A methionine exposed on a loop, beside a strand edge rich in tyrosine and valine, gives this binding site its character. It belongs to a pectinesterase from flowering plants, one of the enzymes that trim methyl ester groups from cell-wall pectin. The binder is a minibinder of 88 residues.

Target sequence: MIMLRIYFQTWTCRYVVYVKEGVYDETVTVTKKMVNLTMYGDGGLKSIITGNKNFVDGVRTFQTASFVVLGDGFVGRDMGFRNTAGAIKEQAVAARVQADCSIFVNCNFEGYQDTLYAQTHRQFYRDCVISGTIDFIFGHASAVFQNCQLVLRKPLDNQKNIITANGRIDSKSNTAFVLQKCVIKGEDDLPSTTKNYIGRPWKEYSRTIIMESDIPALIQPEGWLPWEGDFALKTLYYGEYDNVGAGAKTDARVKWIGRKDIKRGEALTYTVEPFLDGSWINGTGVPAHLGLYN

Starting binder sequence: MEPRFKSLTDALEFAYEIVKEASEEFGPGRVRAFILESGDGYVVNIEVRLSLDPDDPEFIRLQKDLYLRIYEEALKRGGKALAIIIPD

Co-folded model of the target and the binder:
């Protein structure tokens, strides 16, 4: 008798909610019990959840988020998430995502410092626009940002812009930020004197990969910024692969042991299929490129 | 005047619970909720897609039962919701 192994397909029931065009000025939480919710709107500039909670006004950073995702399997489409507290208000989160198998497609994330808190678990961002100033994508998630626009906004005169602040604490963690096929650009009012960086190490084993992306000249030749002193400079992993644009040359990058021009074989390990186990993405019908583009 | 959900959060919690419960009753992929601004608050519309003739007595019974059930459940939470069956 041959024993047949049946691999369980995880086609889960999805619960679909439409949010009509409007500006919703409130904190909205997808609670832990709201599993497999699909939320969709009329577009990232039309169906917008907004707030202005911020650190300067006495709110702890993780509590400043206008939109919070705690329920696993969340899919957001054609929605906007905004924090309108200005650069002077310091940490002010637009979205905090603390849920496994989270997906955002064609969404807009708008803020200044700390716009997107990709806090934990596996996350996939496709065709999104993410804008901010200091550390505007931060957290400890296993997150791929694919075909996204990463938009540098005008900071205070004494500030620098940093796109990512990856918070990987432990060398055994499988987490990283992966920027794949992204376009980095500045808003029209970004001063030419502003210093802009791809990332800095929020935690000791910080790990960020940027690959197949368009890096403009406005990114500093060093590419990456220290957090403080020599913290994490011997333990971080900052990989670059097959990027284009005037800022893509790596000759003048920081000389940290963990800053690497990685090869194709290593870059493949950070693509959606091996890095995120793309099976949970495929079941949603969301567009996803599973490997390298080139 | 009839009440409305006072926040998007409240409307979303209600909408999620109804879509989940109705999907167990009517099948996956057949239920959607729509959150709409109405006055100073929000209304939740529920659509259920069924392959039933609109003139079938069962369709008429399900529509009436679903409408009343959803309307009353929203009222218990201080909100308003309307449900309709869409023949397909």
């Amino acid at each position: 008798m041959i024993m047949l192994r049946i691999y369980f397909q995880t086609w889960t029931c999805r619960y679909v909610v439409y949010v009509k065009e409007g500006v919703y000025d409130e904190t909205v939480t997808v609670t832990k019990k709201m599993v497999n919710l699909t939320m969709y709107g009329d577009g990232g500039l039309k169906s917008i959840i907004t707030g202005n909670k911020n650190f300067v006004d006495g709110v702890r950073t993780f509590q400043t988020a206008s939109f919070v995702v705690l329920g696993d399997g969340f899919v957001g489409r054609d929605m906007g998430f905004r924090n309108t507290a200005g650069a002077i208000k310091e940490q002010a989160v637009a979205a905090r995502v603390q849920a496994d198998c989270s997906i955002f497609v064609n969404c807009n994330f708008e803020g200044y410092q700390d716009t997107l808190y990709a806090q934990t678990h596996r996350q996939f961002y496709r065709d999104c626009v993410i804008s901010g100033t200091i550390d505007f994508i931060f957290g400890h998630a296993s997150a791929v940002f694919q075909n996204c626009q990463l938009v540098l906004r005008k900071p205070l005169d004494n500030q620098k812009n940093i796109i990512t602040a990856n918070g990987r604490i432990d060398s055994k963690s499988n987490t990283a930020f992966v920027l794949q096929k992204c376009v980095i650009k500045g808003e029209d009012d970004l001063p030419s004197t502003t210093k802009n960086y791809i990332g800095r190490p929020w935690k000791e084993y910080s790990r960020t990969i940027i690959m197949e992306s368009d890096i403009p000249a406005l990114i500093q030749p060093e590419g990456w910024l220290p957090w403080e002193g020599d913290f994490a400079l011997k333990t971080l992993y900052y990989g670059e692969y097959d990027n284009v644009g005037a800022g893509a040359k790596t000759d003048a990058r920081v000389k940290w042991i963990g800053r690497k021009d990685i090869k194709r074989g290593e870059a493949l390990t950070y693509t959606v299929e091996p890095f995120l186990d793309g099976s949970w993405i495929n079941g949603t019908g969301v567009p996803a490129h599973l490997g390298l583009y080139n | 005047m009839e009440p409305r959900f006072k926040s998007l959060t409240d409307a979303l919690e209600f909408a999620y619970e109804i879509v989940k419960e109705a999907s167990e009753e009517f099948g996956p992929g057949r239920v959607r909720a729509f959150i709409l601004e109405s006055g100073d608050g929000y209304v939740v519309n529920i659509e259920v897609r069924l392959s039933l003739d609109p003139d079938d007595p069962e369709f008429i019974r399900l529509q009436k039962d679903l409408y009343l059930r959803i309307y009353e459940e929203a009222l218990k939470r201080g909100g308003k919701a309307l449900a309709i069956i869409i023949p397909d």

That methionine is target M34. In the starting model, the binder's first helix lies across it: L12 and E13 touch M34, Y16 reaches M34 and its neighbors, and L8 sits among target V19, Y24, V28 and I49. Beside the helix, the binder's first strand pairs with the target strand through the backbones of A33 and I35. Everything here, poses and effects alike, comes from a structure prediction model's scoring of the interface, and no experiment has confirmed any of it.

The first variant, E13D+V19Y+E37D, is predicted to be deleterious, and the working design stayed as it was. In the starting model, binder E13 lay against target M34, V19 met target Y15 from the helix, and E37, on the first strand, sat at the fringe near G22 and Y24. The model did not settle on a placement for the variant, so its new contacts cannot be read. The extra bulk of tyrosine at 19 may have been hard to fit, but the three mutations were not separated.

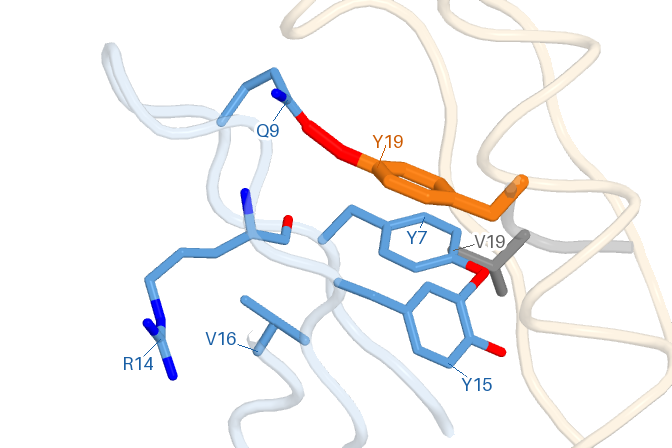
V19Y in close-up, with the old side chain in gray, the new one in orange, and target residues Y7, Q9, R14, Y15 and V16 in blue. Throughout, dashed lines are the polar contacts of just the one model drawn; the text goes by what most predictions agree on, which may be fewer bonds.

L12N, tested alone, is predicted to be strongly deleterious and was not kept. Binder L12 sits mid-helix, where it rested against target V17, M34 and M39, a wholly nonpolar set of neighbors. With asparagine there, the model gave no dependable pose. The likely reason is polarity: an amide gains little from such surroundings and pays for losing water.

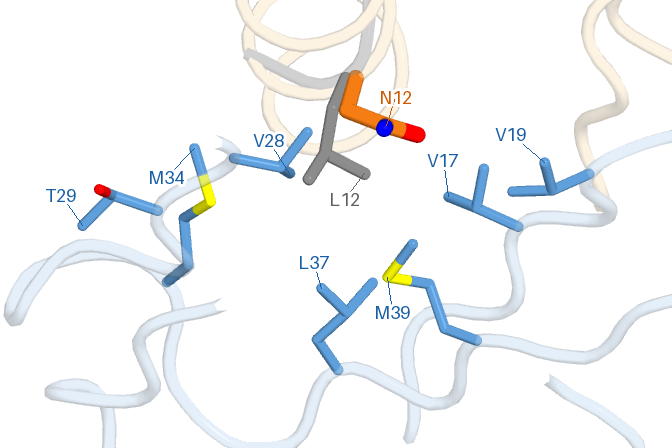
L12N laid onto the earlier design's pose, near target residues V17, M34 and M39.

With I35Q, again a single mutation, predicted binding is weaker, and the working design was unchanged. Binder I35 is on the first strand; its side chain covered target V17 while its backbone hydrogen-bonded with the backbones of Y18 and K20. No trustworthy arrangement emerged for the glutamine version. A polar side chain probably suits the spot over V17 less well than a greasy one.

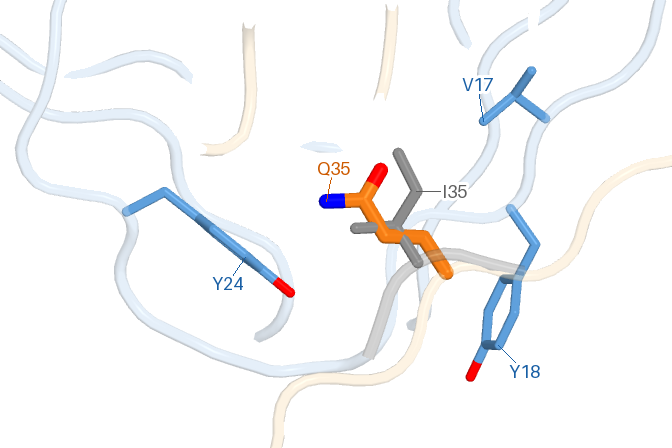
I35Q beside target residues V17, Y18 and Y24.

Y16A+I35V was also predicted to be deleterious, and neither mutation was carried forward. Binder Y16 had an extensive role: its ring touched target Y15, K33, M34, V35 and L37, and its side chain hydrogen-bonded to the backbone of K33 and V35. Alanine is too small to do either job. Valine at 35 stays nonpolar but is slightly smaller than isoleucine. The loss of the tyrosine's size and hydroxyl is a plausible cause, though the pair was never split and the variant's pose was unclear.

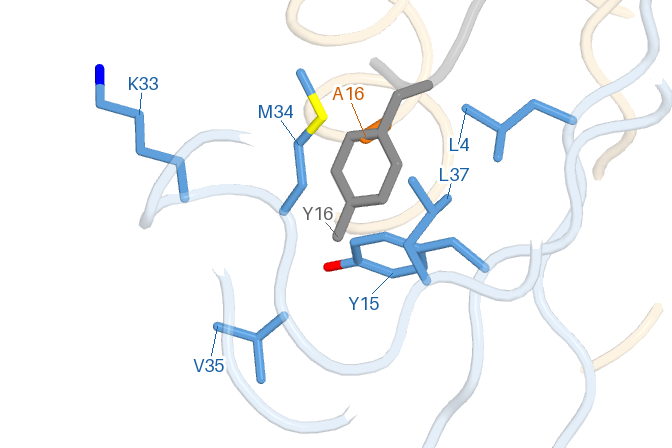
Y16A with target residues Y15, K33, M34, V35 and L37 around it.

For L12D+Y16S+E37W, the modelled interaction gets much weaker, so the working design stood. This variant put a charge at 12, against target V17, M34 and M39, and cut Y16 down to a small polar residue, while adding a large aromatic at the edge position 37. Its placement could not be trusted either. A charged group in a nonpolar patch is the likeliest problem, in keeping with L12N, but the shares of Y16S and E37W are unknown.

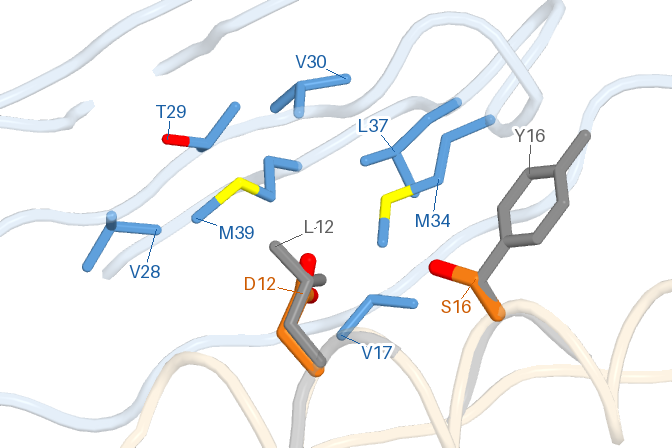
L12D and Y16S laid onto the earlier design's pose, near target residues V17, M34, L37 and M39.

D53S is predicted to be strongly beneficial, and it became part of the working design. Binder residue 53 is in a loop and had no lasting contact with the target, either as aspartate or as serine. The contacts therefore do not explain the gain. Removing a negative charge may have helped the binder indirectly, but that is only a guess.

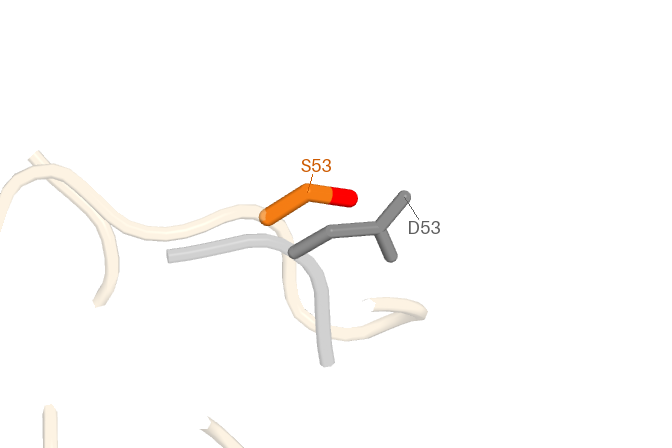
D53S on its binder loop, with no target residue close enough to be drawn.

E17A+L36F was tested on that updated design; predicted affinity increases, and both mutations were adopted. On the helix, E17 had formed a salt bridge with target K33, and A17 makes no steady contact at all. On the strand, residue 36 lay against target K20 both as leucine and as phenylalanine. Losing a salt bridge would ordinarily count against a design, so the contacts leave the gain unexplained, and the two mutations cannot be credited separately.

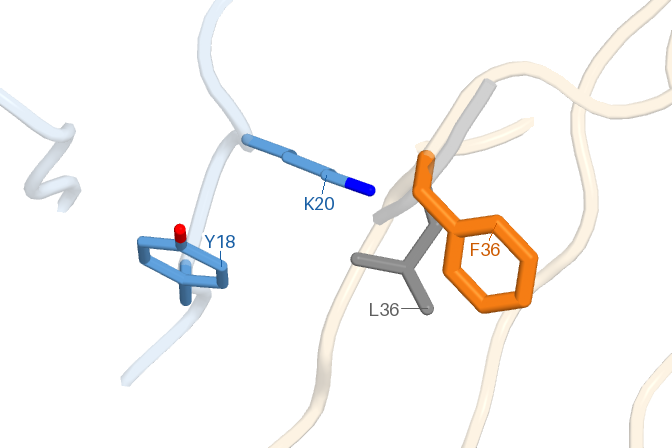
L36F beside target residues Y18 and K20.

L8V+R32L is predicted to be strongly deleterious, and it was set aside. Binder L8, near the start of the helix, had filled a space between target V19, Y24, V28 and I49. V8 kept its backbone hydrogen bond to E26 and its contact with Y24, but lost touch with V19, V28 and I49. On the strand, R32 had touched V16 and Y40 and hydrogen-bonded to Y40; L32 kept only V16. Less nonpolar coverage and a lost polar partner both fit the result, and the variant does not say which mattered more.

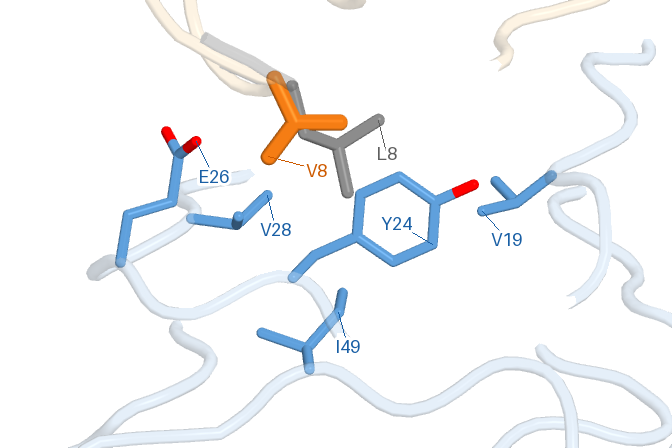
L8V among target residues V19, Y24, E26, V28 and I49.

With S7G+R32Q+F34N, predicted binding is stronger, and all three mutations entered the working design. G7 stayed at the margin near target E26, as S7 had. Q32 kept everything R32 had: contact with V16 and Y40, and the hydrogen bond to Y40. N34 still lay against Y18, as F34 had. Since the contacts were preserved, the gain may come from something they do not show, such as the loss of arginine's positive charge, but this variant alone cannot assign it.

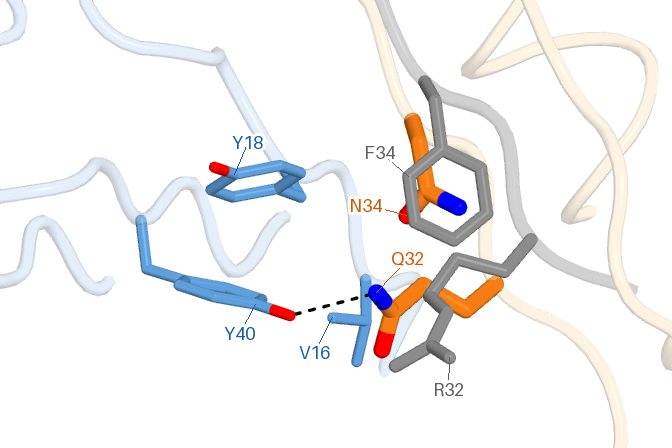
R32Q and F34N facing target residues V16, Y18 and Y40.

L8W, a single mutation, is predicted to be strongly deleterious, and leucine stayed. The larger ring still touched target V19, Y24 and V28 and picked up E26 and M39, but it lost I49. Elsewhere, binder T9 lost a hydrogen bond to E26 and A15 came away from V17. The indole is probably too bulky for this space, unsettling its neighbors on the helix.

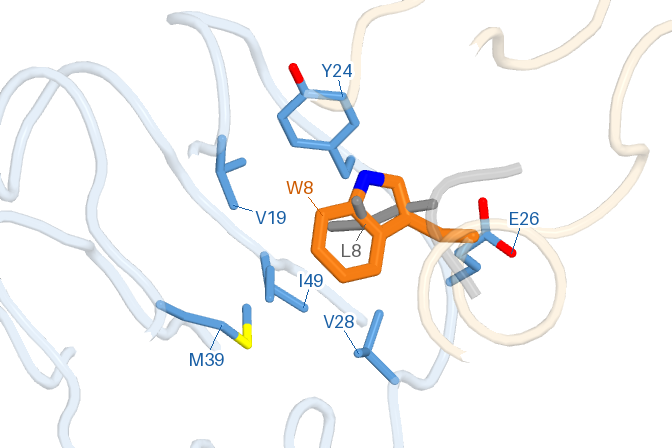
L8W among target residues V19, Y24, E26, V28, M39 and I49.

T9Y+S23A+Q32R was predicted to be deleterious, leaving the working design in place. T9 had used its side chain to hydrogen-bond with target E26 and the backbone of T27. Y9 kept the backbone hydrogen bond to E26 but gave up those side-chain bonds, lying against T29 and T31 instead. Residue 23 touched Y15 as serine and as alanine, and R32 matched the contacts of Q32. The lost threonine bonds could be to blame, but so could the returned arginine.

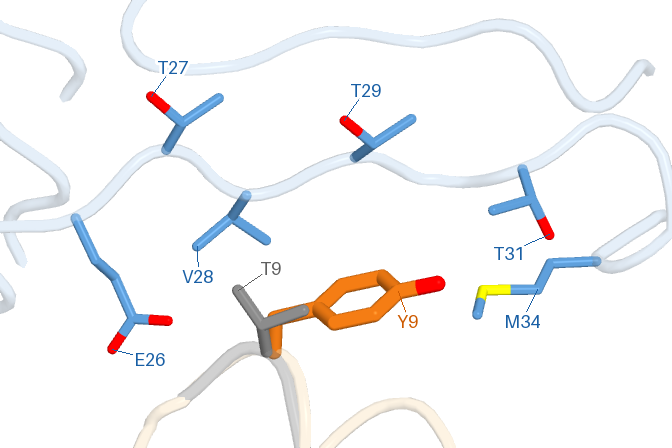
T9Y near target residues E26, T27, T29 and T31.

Y16F+A33V+N34F is predicted to be neutral, and the working design was retained. F16 still touched target Y15, M34 and L37 but, lacking a hydroxyl, lost the hydrogen bonds to the backbone of K33 and V35. The whole pose also shifted. The backbone of V33 paired with I6 rather than V16 and Y18, F34 met I2 and R5 rather than Y18, L8 left V19 and I49 for E26, and T9 exchanged its backbone bond to E26 for a side-chain bond to the backbone of T29. The contacts gained may have offset those lost.

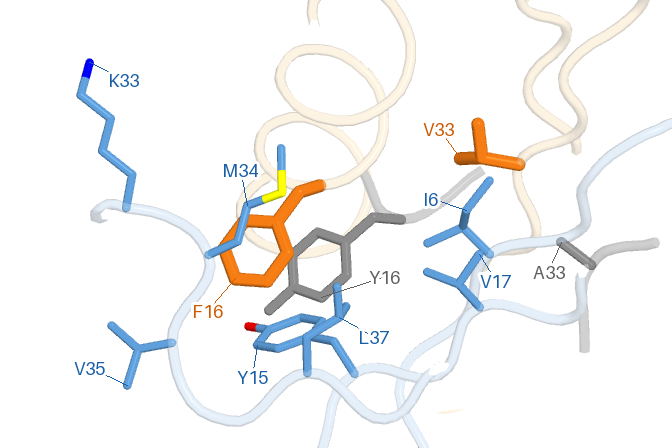
Y16F and A33V near target residues I6, Y15, K33, M34, V35 and L37.

Q32R, now on its own, lowers predicted affinity, so glutamine remained. Arginine kept the contact with target V16 and Y40 and the hydrogen bond to Y40, so the contact list shows no difference. The added positive charge is the obvious chemical change and may be the cost. This variant isolates the residue: in this background, glutamine is favored over arginine at 32. It also means that Q32R could account for some or all of the T9Y+S23A+Q32R result.

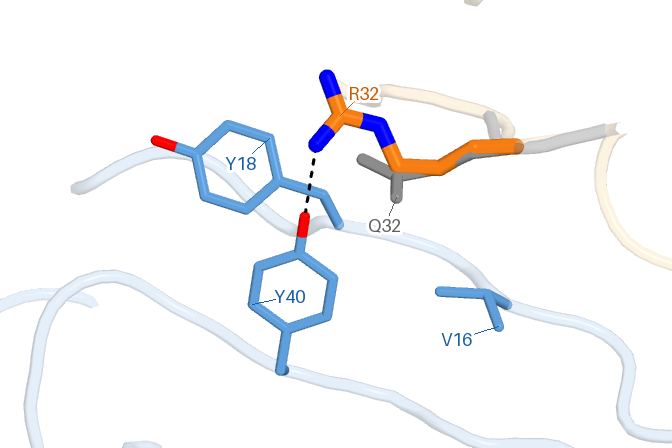
Q32R beside target residues V16, Y18 and Y40.

E24L made essentially no difference to predicted binding and was not adopted. Binder E24, toward the far end of the helix, only grazed target Q9; L24 grazed R5 instead, while neighboring S23 lost its contact with Y15. A position this peripheral probably has little influence, whether charged or greasy.

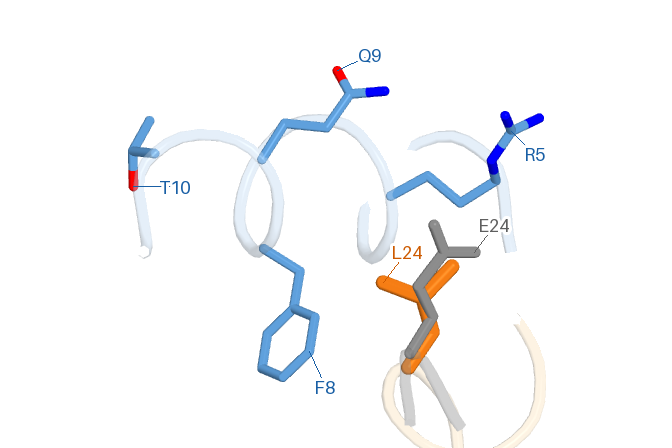
E24L near target residues R5 and Q9.

Y16V+F36Q is likewise predicted to be neutral, and the working design did not change. V16 kept only target M34 of the tyrosine's contacts and lost its hydrogen bonds to the backbone of K33 and V35. Q36 lay against M1 instead of K20. The binder had adopted a different pose, so this is not a like-for-like swap, and the listed contacts do not show what made up for the losses.

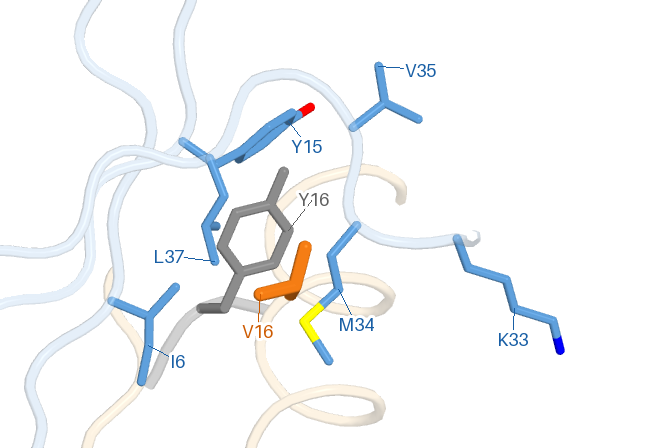
Y16V with target residues Y15, K33, M34, V35 and L37.

G27D+A33V+I35V is predicted to be strongly deleterious, and none of it was kept. Residue 27, in a loop, had no steady target contact before or after. On the strand, the backbones of V33 and V35 paired with target I6 and L4 in place of V16, Y18 and K20, and V35 touched L4 rather than V17. L8 again lost V19 and I49. A similar shift accompanied the neutral Y16F+A33V+N34F, so the shift alone is not a sufficient explanation; the smaller side chain at 35 may have contributed, but the mutations remain entangled.

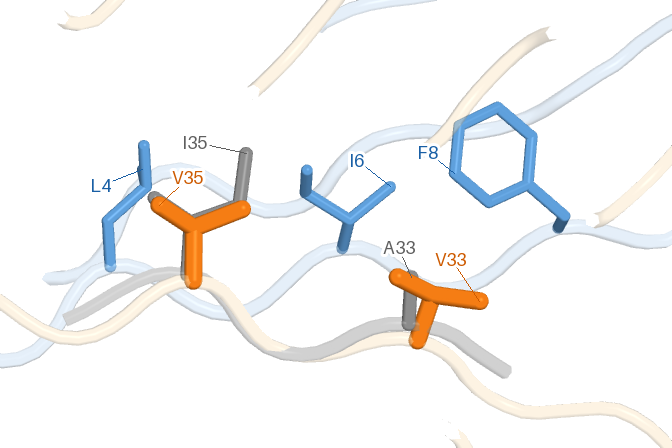
A33V and I35V, with the old binder laid onto the new pose, near target residues L4 and I6.

The best design overall is therefore the one carrying S7G, E17A, R32Q, F34N, L36F and D53S, with predicted binding much stronger than the starting design's.

Final binder sequence: MEPRFKGLTDALEFAYAIVKEASEEFGPGRVQANIFESGDGYVVNIEVRLSLSPDDPEFIRLQKDLYLRIYEEALKRGGKALAIIIPD

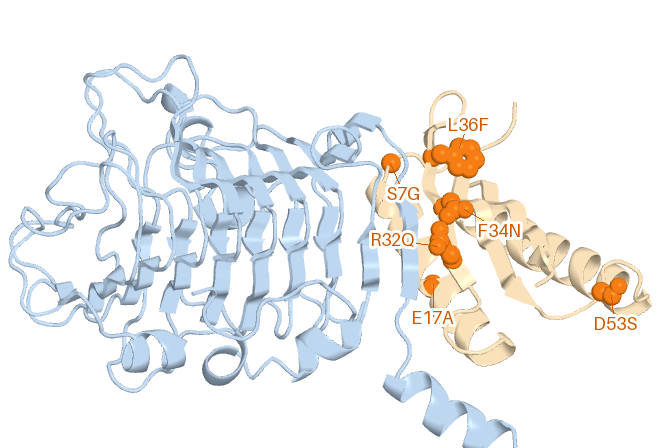
The whole final complex, with the target in pale blue, the binder in pale orange, and the side chains that differ from the start as orange spheres.

What this target wants, as far as the predictions go, is a nonpolar helix face over M34 and the neighboring strands, beside a binder strand paired to V16, Y18 and K20. Position 8 favors leucine: tryptophan alone was much worse, and valine failed alongside R32L. Position 12 needs a nonpolar side chain against V17 and M34; asparagine alone was strongly unfavorable, and aspartate fared no better in company. Position 35 favors isoleucine over glutamine, while valine appeared only in losing combinations.

At 32, a neutral side chain that can hydrogen-bond to Y40 is favored, and arginine is best avoided. Tyrosine at 16 makes rich contacts, but the case for it is unsettled: alanine and serine came with losses, phenylalanine and valine with neutral results, always beside other mutations. Alanine at 33 accompanies the preferred strand pairing, and valine there came with a shifted pose both times. Threonine at 9 offers useful hydrogen bonds, though its value was never isolated. Position 24 appears tolerant. Finally, serine at 53 is a reminder that a residue far from the target can matter to the prediction, for reasons the contacts do not reveal.